# Substitutions in a nanobody against Sigma 54 modulation factor

The target was Sigma 54 modulation factor: MQIEITGNVEITEGMVSFISHKMSKLERLHPSANYARVSVKVENDHQEVMAFIFDTSGKEVIAKAKGSDAYEATDRMVDVAARQLAKCGGKKGKGKGKVKIDFGE

The starting nanobody, numbered sequentially along its chain, was: QVQLVESGGGLVQPGGSLRLSCAASGFTFSNYDMNWYRQVPGQGLEWVTSITVKDNTFYADSVKGRFTVSRDNPKSTVSLQMNSLKPEDTGVYYCMALDAINFEDYHWGQGTQVTVSS

Predicted starting complex, target first:
């Protein structure tokens, strides 16, 4: 899985290594995940980690979690992503091979 | 206000080349990763390539070595050079802008048709 990490703070080598390690476990469970974008946001009293996972099955997976630091937030985010990827693999009779294109919010 | 407009699609023979362009307006282009997807008839969307705000590029295995993505921040455009085209590259190509920090902030273009056929 190819990974790019950004944030509103400097991303340290320690954070890169930790995030990459955690995301590699998702790839083992879900080999269709080709690319992931990860963002680290520092707020006043917590940190938030988001991932956008690009899945070749045509599903968009966005996972978000908060923690007291980026490492805790990453662990929680990966758990969310794993559950969402598991749901994508289990669907029957719905979402008949189309991805809805949303032009408005 | 936000608009993404793809262009450059068409009919081409196998082995040929096309250059797609996506013109963006209504947001600060340099804050967004730019992504190309394609929709093959009867299938969902497939991620093709991304170019990040840092100008790092990433490609799906099926297009590596054949496709090249680039961006021009002053012109608010992203381009996709497609070489050595194959029939399986046929589809509607969409650009997608993704805020580099808030991944719930994203926008889709309307698409341009690419047909690779002898």
């Amino acid at each position: 899985m190819q990974i790019e990490i950004t944030g509103n703070v400097e991303i340290t080598e320690g954070m890169v290594s930790f995030i990459s390690h955690k995301m590699s476990k998702l790839e083992r469970l879900h080999p269709s995940a080709n690319y992931a974008r990860v963002s680290v946001k520092v707020e006043n009293d917590h940190q938030e980690v988001m991932a956008f996972i690009f899945d070749t099955s045509g599903k968009e997976v966005i996972a978000k979690a908060k923690g007291s630091d980026a490492y805790e937030a990453t662990d929680r985010m990966v758990d969310v992503a794993a559950r969402q990827l598991a749901k994508c693999g289990g669907k029957k009779g719905k979402g008949k091979g189309k991805v809805k294109i949303d032009f408005g919010e | 206000q936000v608009q993404l407009v793809e262009s450059g699609g068409g009919l081409v023979q196998p082995g040929g080349s096309l250059r797609l362009s996506c013109a963006a307006s209504g947001f600060t282009f340099s804050n967004y990763d730019m992504n190309w997807y394609r929709q093959v008839p009867g299938q969902g969307l497939e991620w093709v390539t991304s170019i990040t705000v840092k100008d790092n590029t990433f490609y799906a295995d099926s297009v590596k070595g054949r496709f090249t993505v680039s961006r021009d921040n002053p012109k608010s455009t992203v381009s996709l050079q497609m070489n050595s085209l194959k029939p399986e590259d046929t589809g509607v190509y969409y650009c997608m802008a993704l805020d580099a920090i808030n991944f719930e902030d994203y926008h889709w273009g309307q698409g341009t048709q690419v047909t690779v056929s002898s």

All structures and changes in binding described here were predicted by computation, and none was measured.

## L98F

The first design placed phenylalanine at binder L98, a CDR3 residue that lay against target F52. Predicted affinity after L98F stood far below that of the parent sequence, which was retained. The variant could not be placed reliably on the target, perhaps because the ring needed more room than leucine.

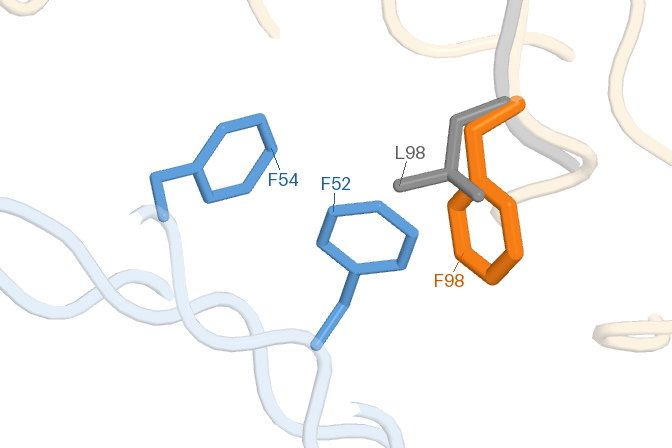
L98F is overlaid on the parent pose near target F52 and F54, with the old side chain gray, the new one orange and target residues blue. These views use one predicted model apiece and draw its polar contacts as dashes; the description keeps to bonds found in a majority of the models.

## F103I

Binder F103 in CDR3, which covered target strand residues R37, V38, S39, M50, A51 and F52, became isoleucine. In this variant the binder's modelled hold was stronger, and F103I entered the parent sequence. The binder shifted, I103 kept contact with R37, S39, M50 and A51, and binder D33 gained a hydrogen bond to target Y35. The smaller side chain may have let the surfaces settle together better.

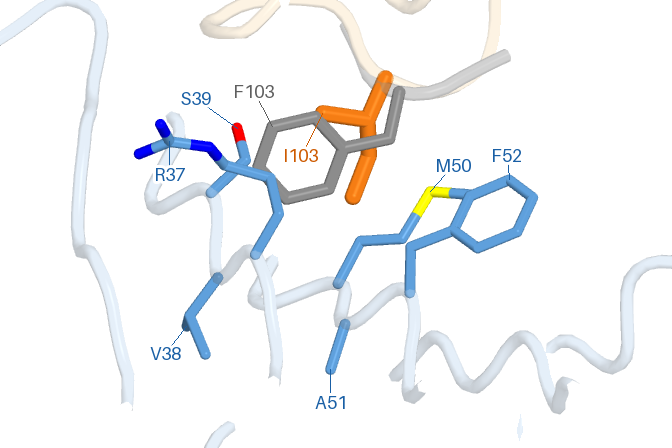
F103I is shown with target R37, V38, S39, M50, A51 and F52.

## F58W

Tryptophan replaced binder F58, which rested on target Q2 and Y35 from CDR2. The prediction was that F58W would weaken binding, so phenylalanine stayed. W58 reached the same partners, but the bond from binder D33 to Y35 disappeared, suggesting that the larger ring disturbed its surroundings.

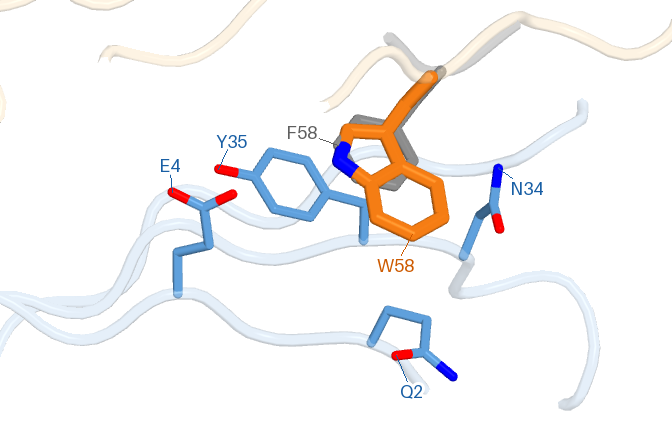
F58W is shown with target Q2, E4, N34 and Y35.

## I101H

Binder I101 in CDR3 touched target G7 and made a backbone hydrogen bond to S39 before its change to histidine. Computed affinity fell below that of the parent sequence, and I101H was dropped. H101 met target T6 and bonded to the G7 backbone, which apparently did not repay the loss of the S39 bond.

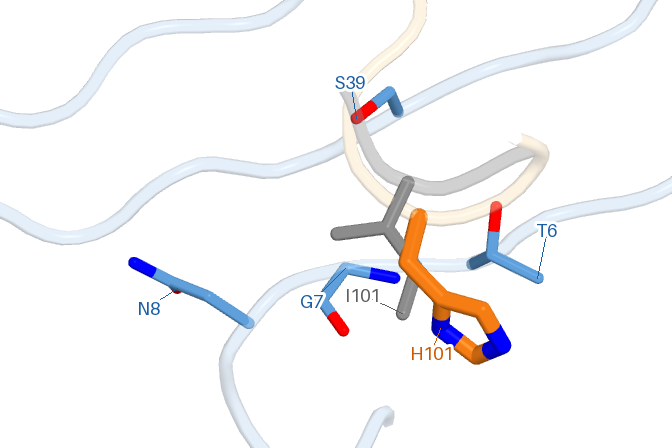
I101H is shown with target T6, G7, N8 and S39.

## A100V

Valine replaced binder A100, a CDR3 residue with a backbone hydrogen bond to target T6. The variant's predicted hold was stronger, and it became the parent sequence. V100 kept the bond and added packing against target T6 and R37, although binder I103 lost touch with R37. The extra methyl groups probably filled space beside the nonpolar parts of those side chains.

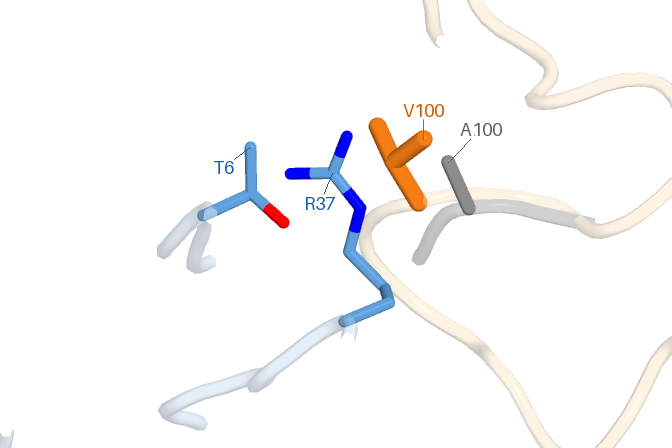
A100V is shown with target T6 and R37.

## K54Y

Binder K54, which lay against target E4 from CDR2, became tyrosine. On this prediction, K54Y made binding weaker, and lysine was kept. Y54 still touched E4, so the cost may have come from removing a positive charge near the glutamate.

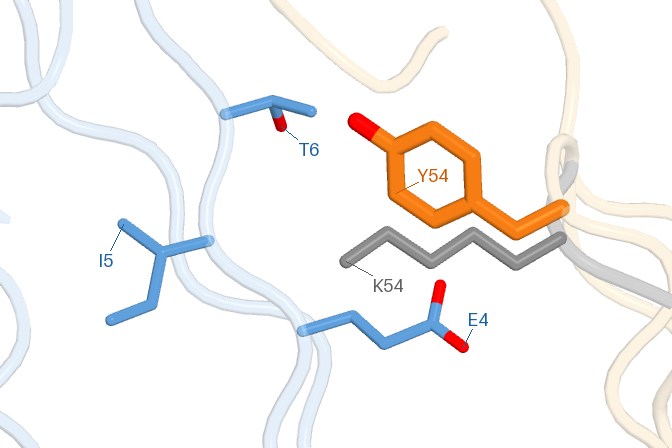
K54Y is shown with target E4, I5 and T6.

## V53T

Threonine replaced binder V53 in CDR2, which only grazed target E4 and R37. Expected affinity stood about level with that of the parent sequence, which remained in use. T53 was equally peripheral, which probably explained why a similarly shaped polar residue mattered little.

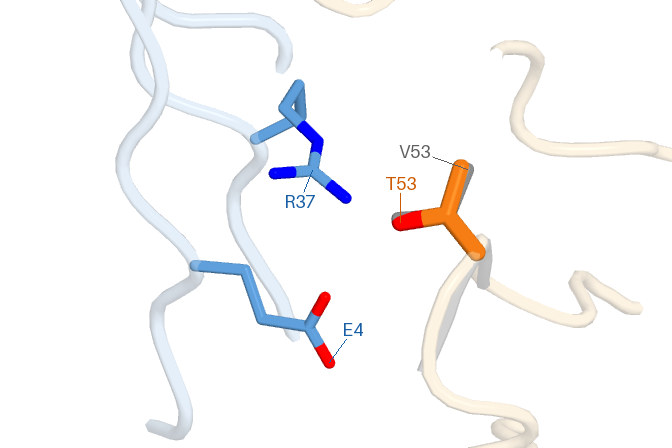
V53T is shown with target E4 and R37.

## Y106R

Binder Y106 in CDR3, which contacted target F52 and I62, became arginine. The modelled hold was essentially unchanged, and Y106R was not adopted. R106 retained only F52, and binder Y94 parted from target F103, suggesting that the lost contacts were dispensable or compensated.

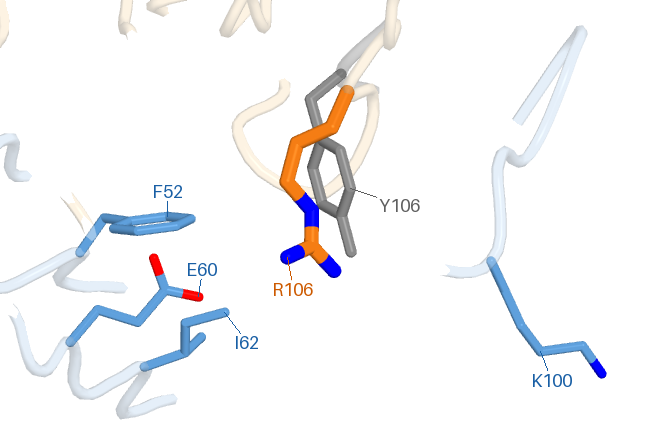
Y106R is shown with target F52, E60, I62 and K100.

## D33Y and K54I

This design combined D33Y in CDR1 with K54I. Binder D33 had formed a salt bridge with target R37 and a hydrogen bond with Y35, while sitting near the like-charged E4 that binder K54 touched. Together the substitutions were predicted to make binding far weaker, and both were discarded. No dependable binding arrangement emerged. Loss of charge pairing was a plausible cause, though neither substitution was tested alone.

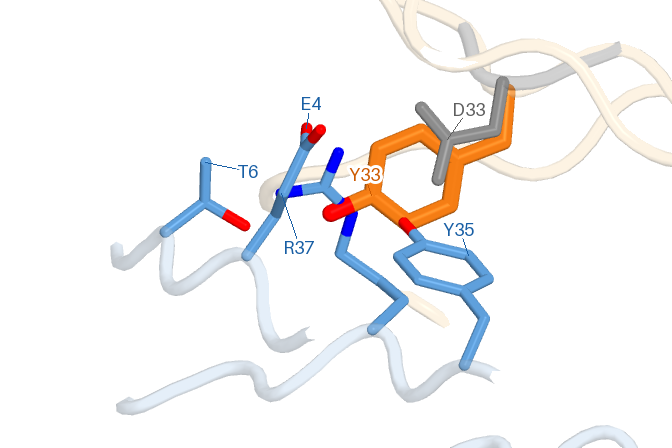
D33Y is overlaid on the parent pose near target E4, T6, Y35 and R37.

## I103L and D105N

In CDR3, leucine replaced binder I103, then touching target S39, M50, A51 and F52, and asparagine replaced D105, which had no lasting partner. Predicted affinity rose above that of the parent sequence, and both were carried forward. L103 also reached target R37 and V38, and binder E104 gained a salt bridge to target K41, although binder M96 left F52. N105 remained unengaged. Either leucine's shape or the removal of a negative charge could have helped.

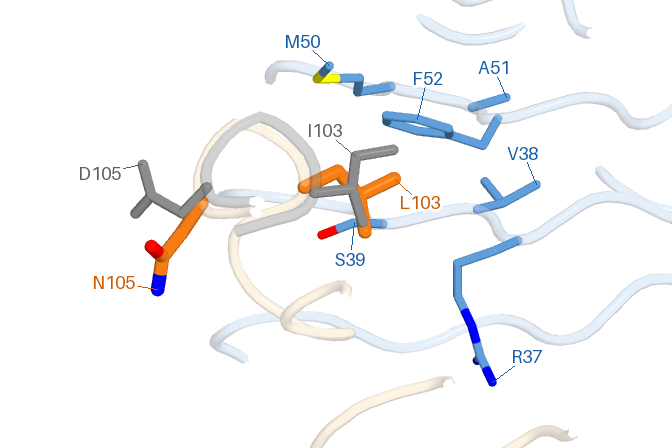
I103L and D105N are shown with target R37, V38, S39, M50, A51 and F52.

## F58M and V100D

Binder F58, against target Q2 and Y35, became methionine, while V100, against target T6 and R37, became aspartate. The computed hold was much weaker, and neither was kept. The binder moved, M58 lost Q2, and D100 retained only its backbone bond to T6. Lost packing at either site may have contributed, and aspartate formed no compensating salt bridge with R37.

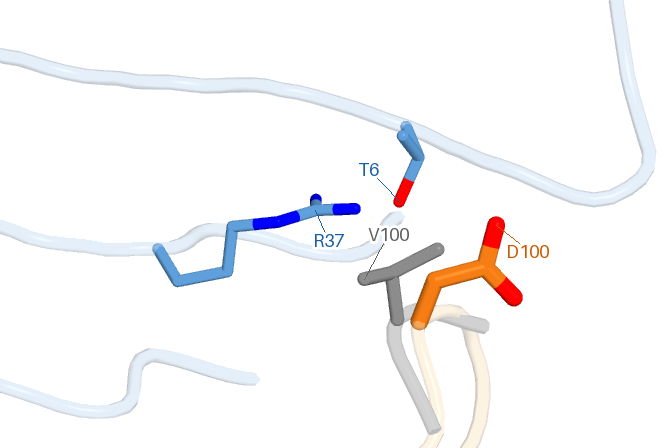
V100D is shown with target T6 and R37.

## K54D and L103S

Aspartate replaced binder K54 beside target E4, and serine replaced L103 on the target strands bearing R37 and F52. The pair was expected to weaken binding and was set aside. D54 brought a like charge close to E4, while S103 hydrogen-bonded to target S39 but packed only against M50 and F52. Repulsion, reduced nonpolar contact or both probably outweighed the new interactions.

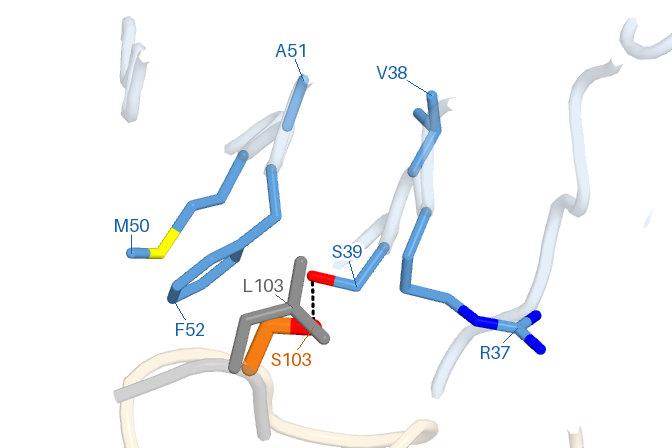
L103S is shown with target R37, V38, S39, M50, A51 and F52.

## N35G and L103V

Binder N35 in CDR1, which brushed target F54, became glycine, and the strand-spanning L103 became valine. Modelled affinity stood far below that of the parent sequence, which was retained. In a shifted pose, G35 had no stable contact and V103 reached only target M50. Valine may have been too short, and glycine may have loosened the binder's local structure.

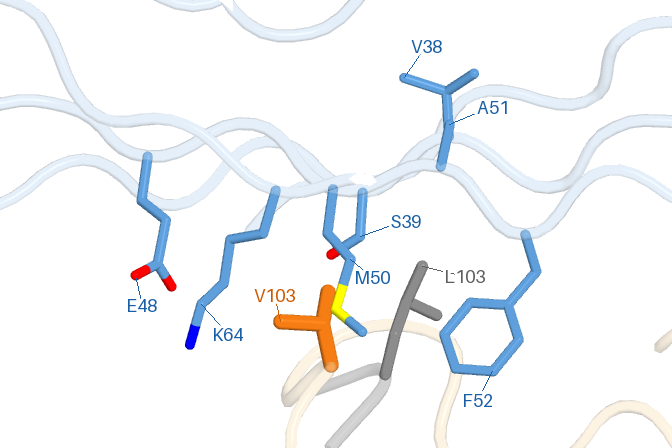
L103V is shown with target V38, S39, E48, M50, A51, F52 and K64.

## V100Q and L103I

Glutamine replaced binder V100 beside target T6 and R37, while L103, on the neighboring strand surface, reverted to isoleucine. The predicted hold was far weaker, so the parent sequence stood. Q100 kept the backbone bond without valine's packing, and I103 missed target V38 and S39. Poorer fit at both sites seemed likely, but their shares could not be separated.

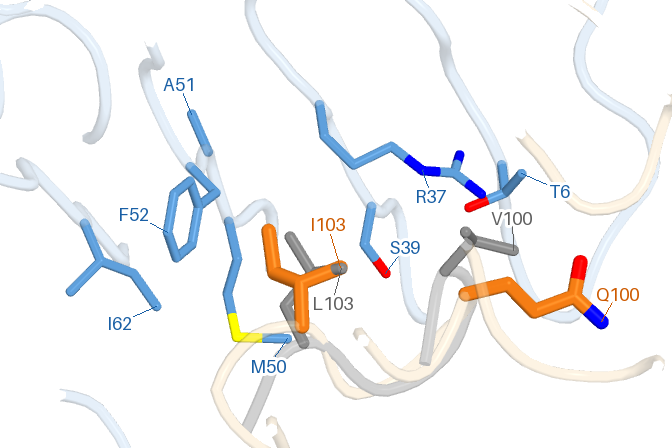
V100Q and L103I are shown with target T6, R37, S39, M50, A51, F52 and I62.

## D33I and S50I

Isoleucine replaced both binder D33, the partner of target Y35 and R37, and S50 in CDR2, which skimmed target F54. By this prediction the pair made binding much weaker, and it was rejected. The variant's position on the target was uncertain. Isoleucine could not supply aspartate's polar bonds, although crowding at position 50 was also possible.

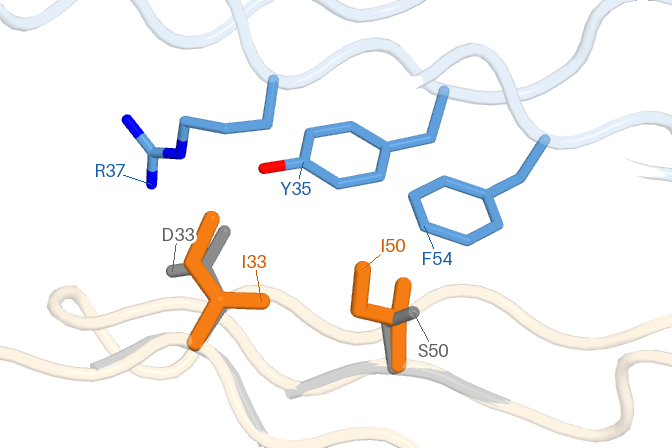
D33I and S50I are overlaid on the parent pose near target Y35, R37 and F54.

## Y59K

Binder Y59 in CDR2, which made a backbone hydrogen bond to target N34, became lysine. Computed affinity stood roughly level with that of the parent sequence, and tyrosine stayed. K59 preserved the bond, presumably because it did not depend on the side chain.

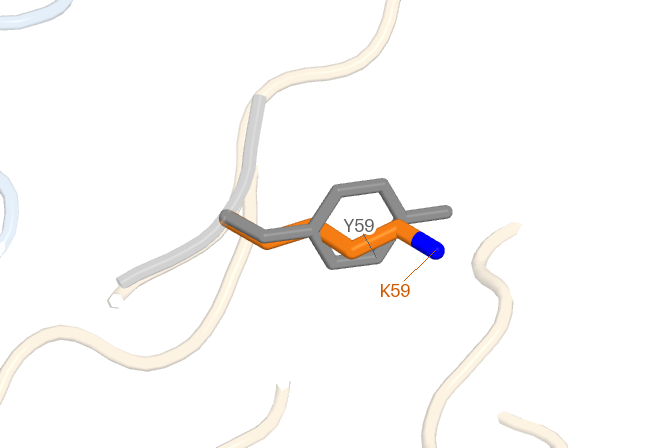
Y59K is shown with no target residue near enough to draw.

## The design with A100V, F103L and D105N

The best design overall was: QVQLVESGGGLVQPGGSLRLSCAASGFTFSNYDMNWYRQVPGQGLEWVTSITVKDNTFYADSVKGRFTVSRDNPKSTVSLQMNSLKPEDTGVYYCMALDVINLENYHWGQGTQVTVSS

It was predicted to bind far better than the starting nanobody, and its interface was modelled with confidence.

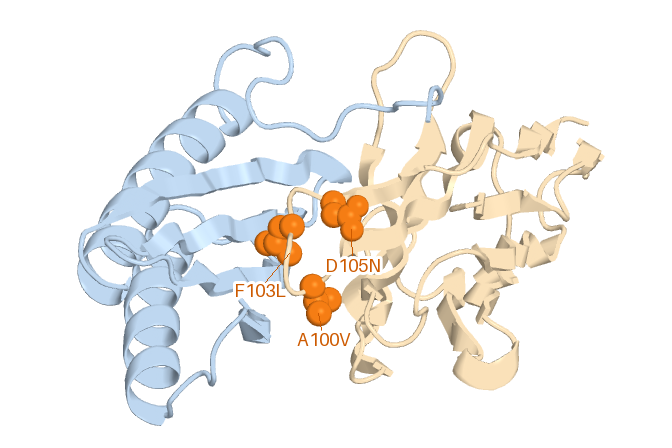
The final complex is shown with the target pale blue, the binder pale orange and side chains that differ from the start as orange spheres.

The predictions favored a binder whose CDR3 laid well-fitted aliphatic side chains across the target's strands: L98 on target F52, V100 on T6 and R37, I101 beside G7, and L103, which arrived together with N105, across R37 to S39 and M50 to F52. Backbone hydrogen bonds to target T6 and S39 accompanied this packing, and binder F58 suited target Q2 and Y35.

They also favored complementary charges, with binder D33 at target R37, binder K54 near target E4, and binder E104 at target K41 and K64. Binder positions 53, 59 and 106 tolerated the substitutions tried. The changes to avoid were added ring bulk at 58 or 98, histidine at 101 and loss of lysine at 54. Paired substitutions argued, less directly, against polar residues at 100, short ones at 103 and removal of the aspartate at 33.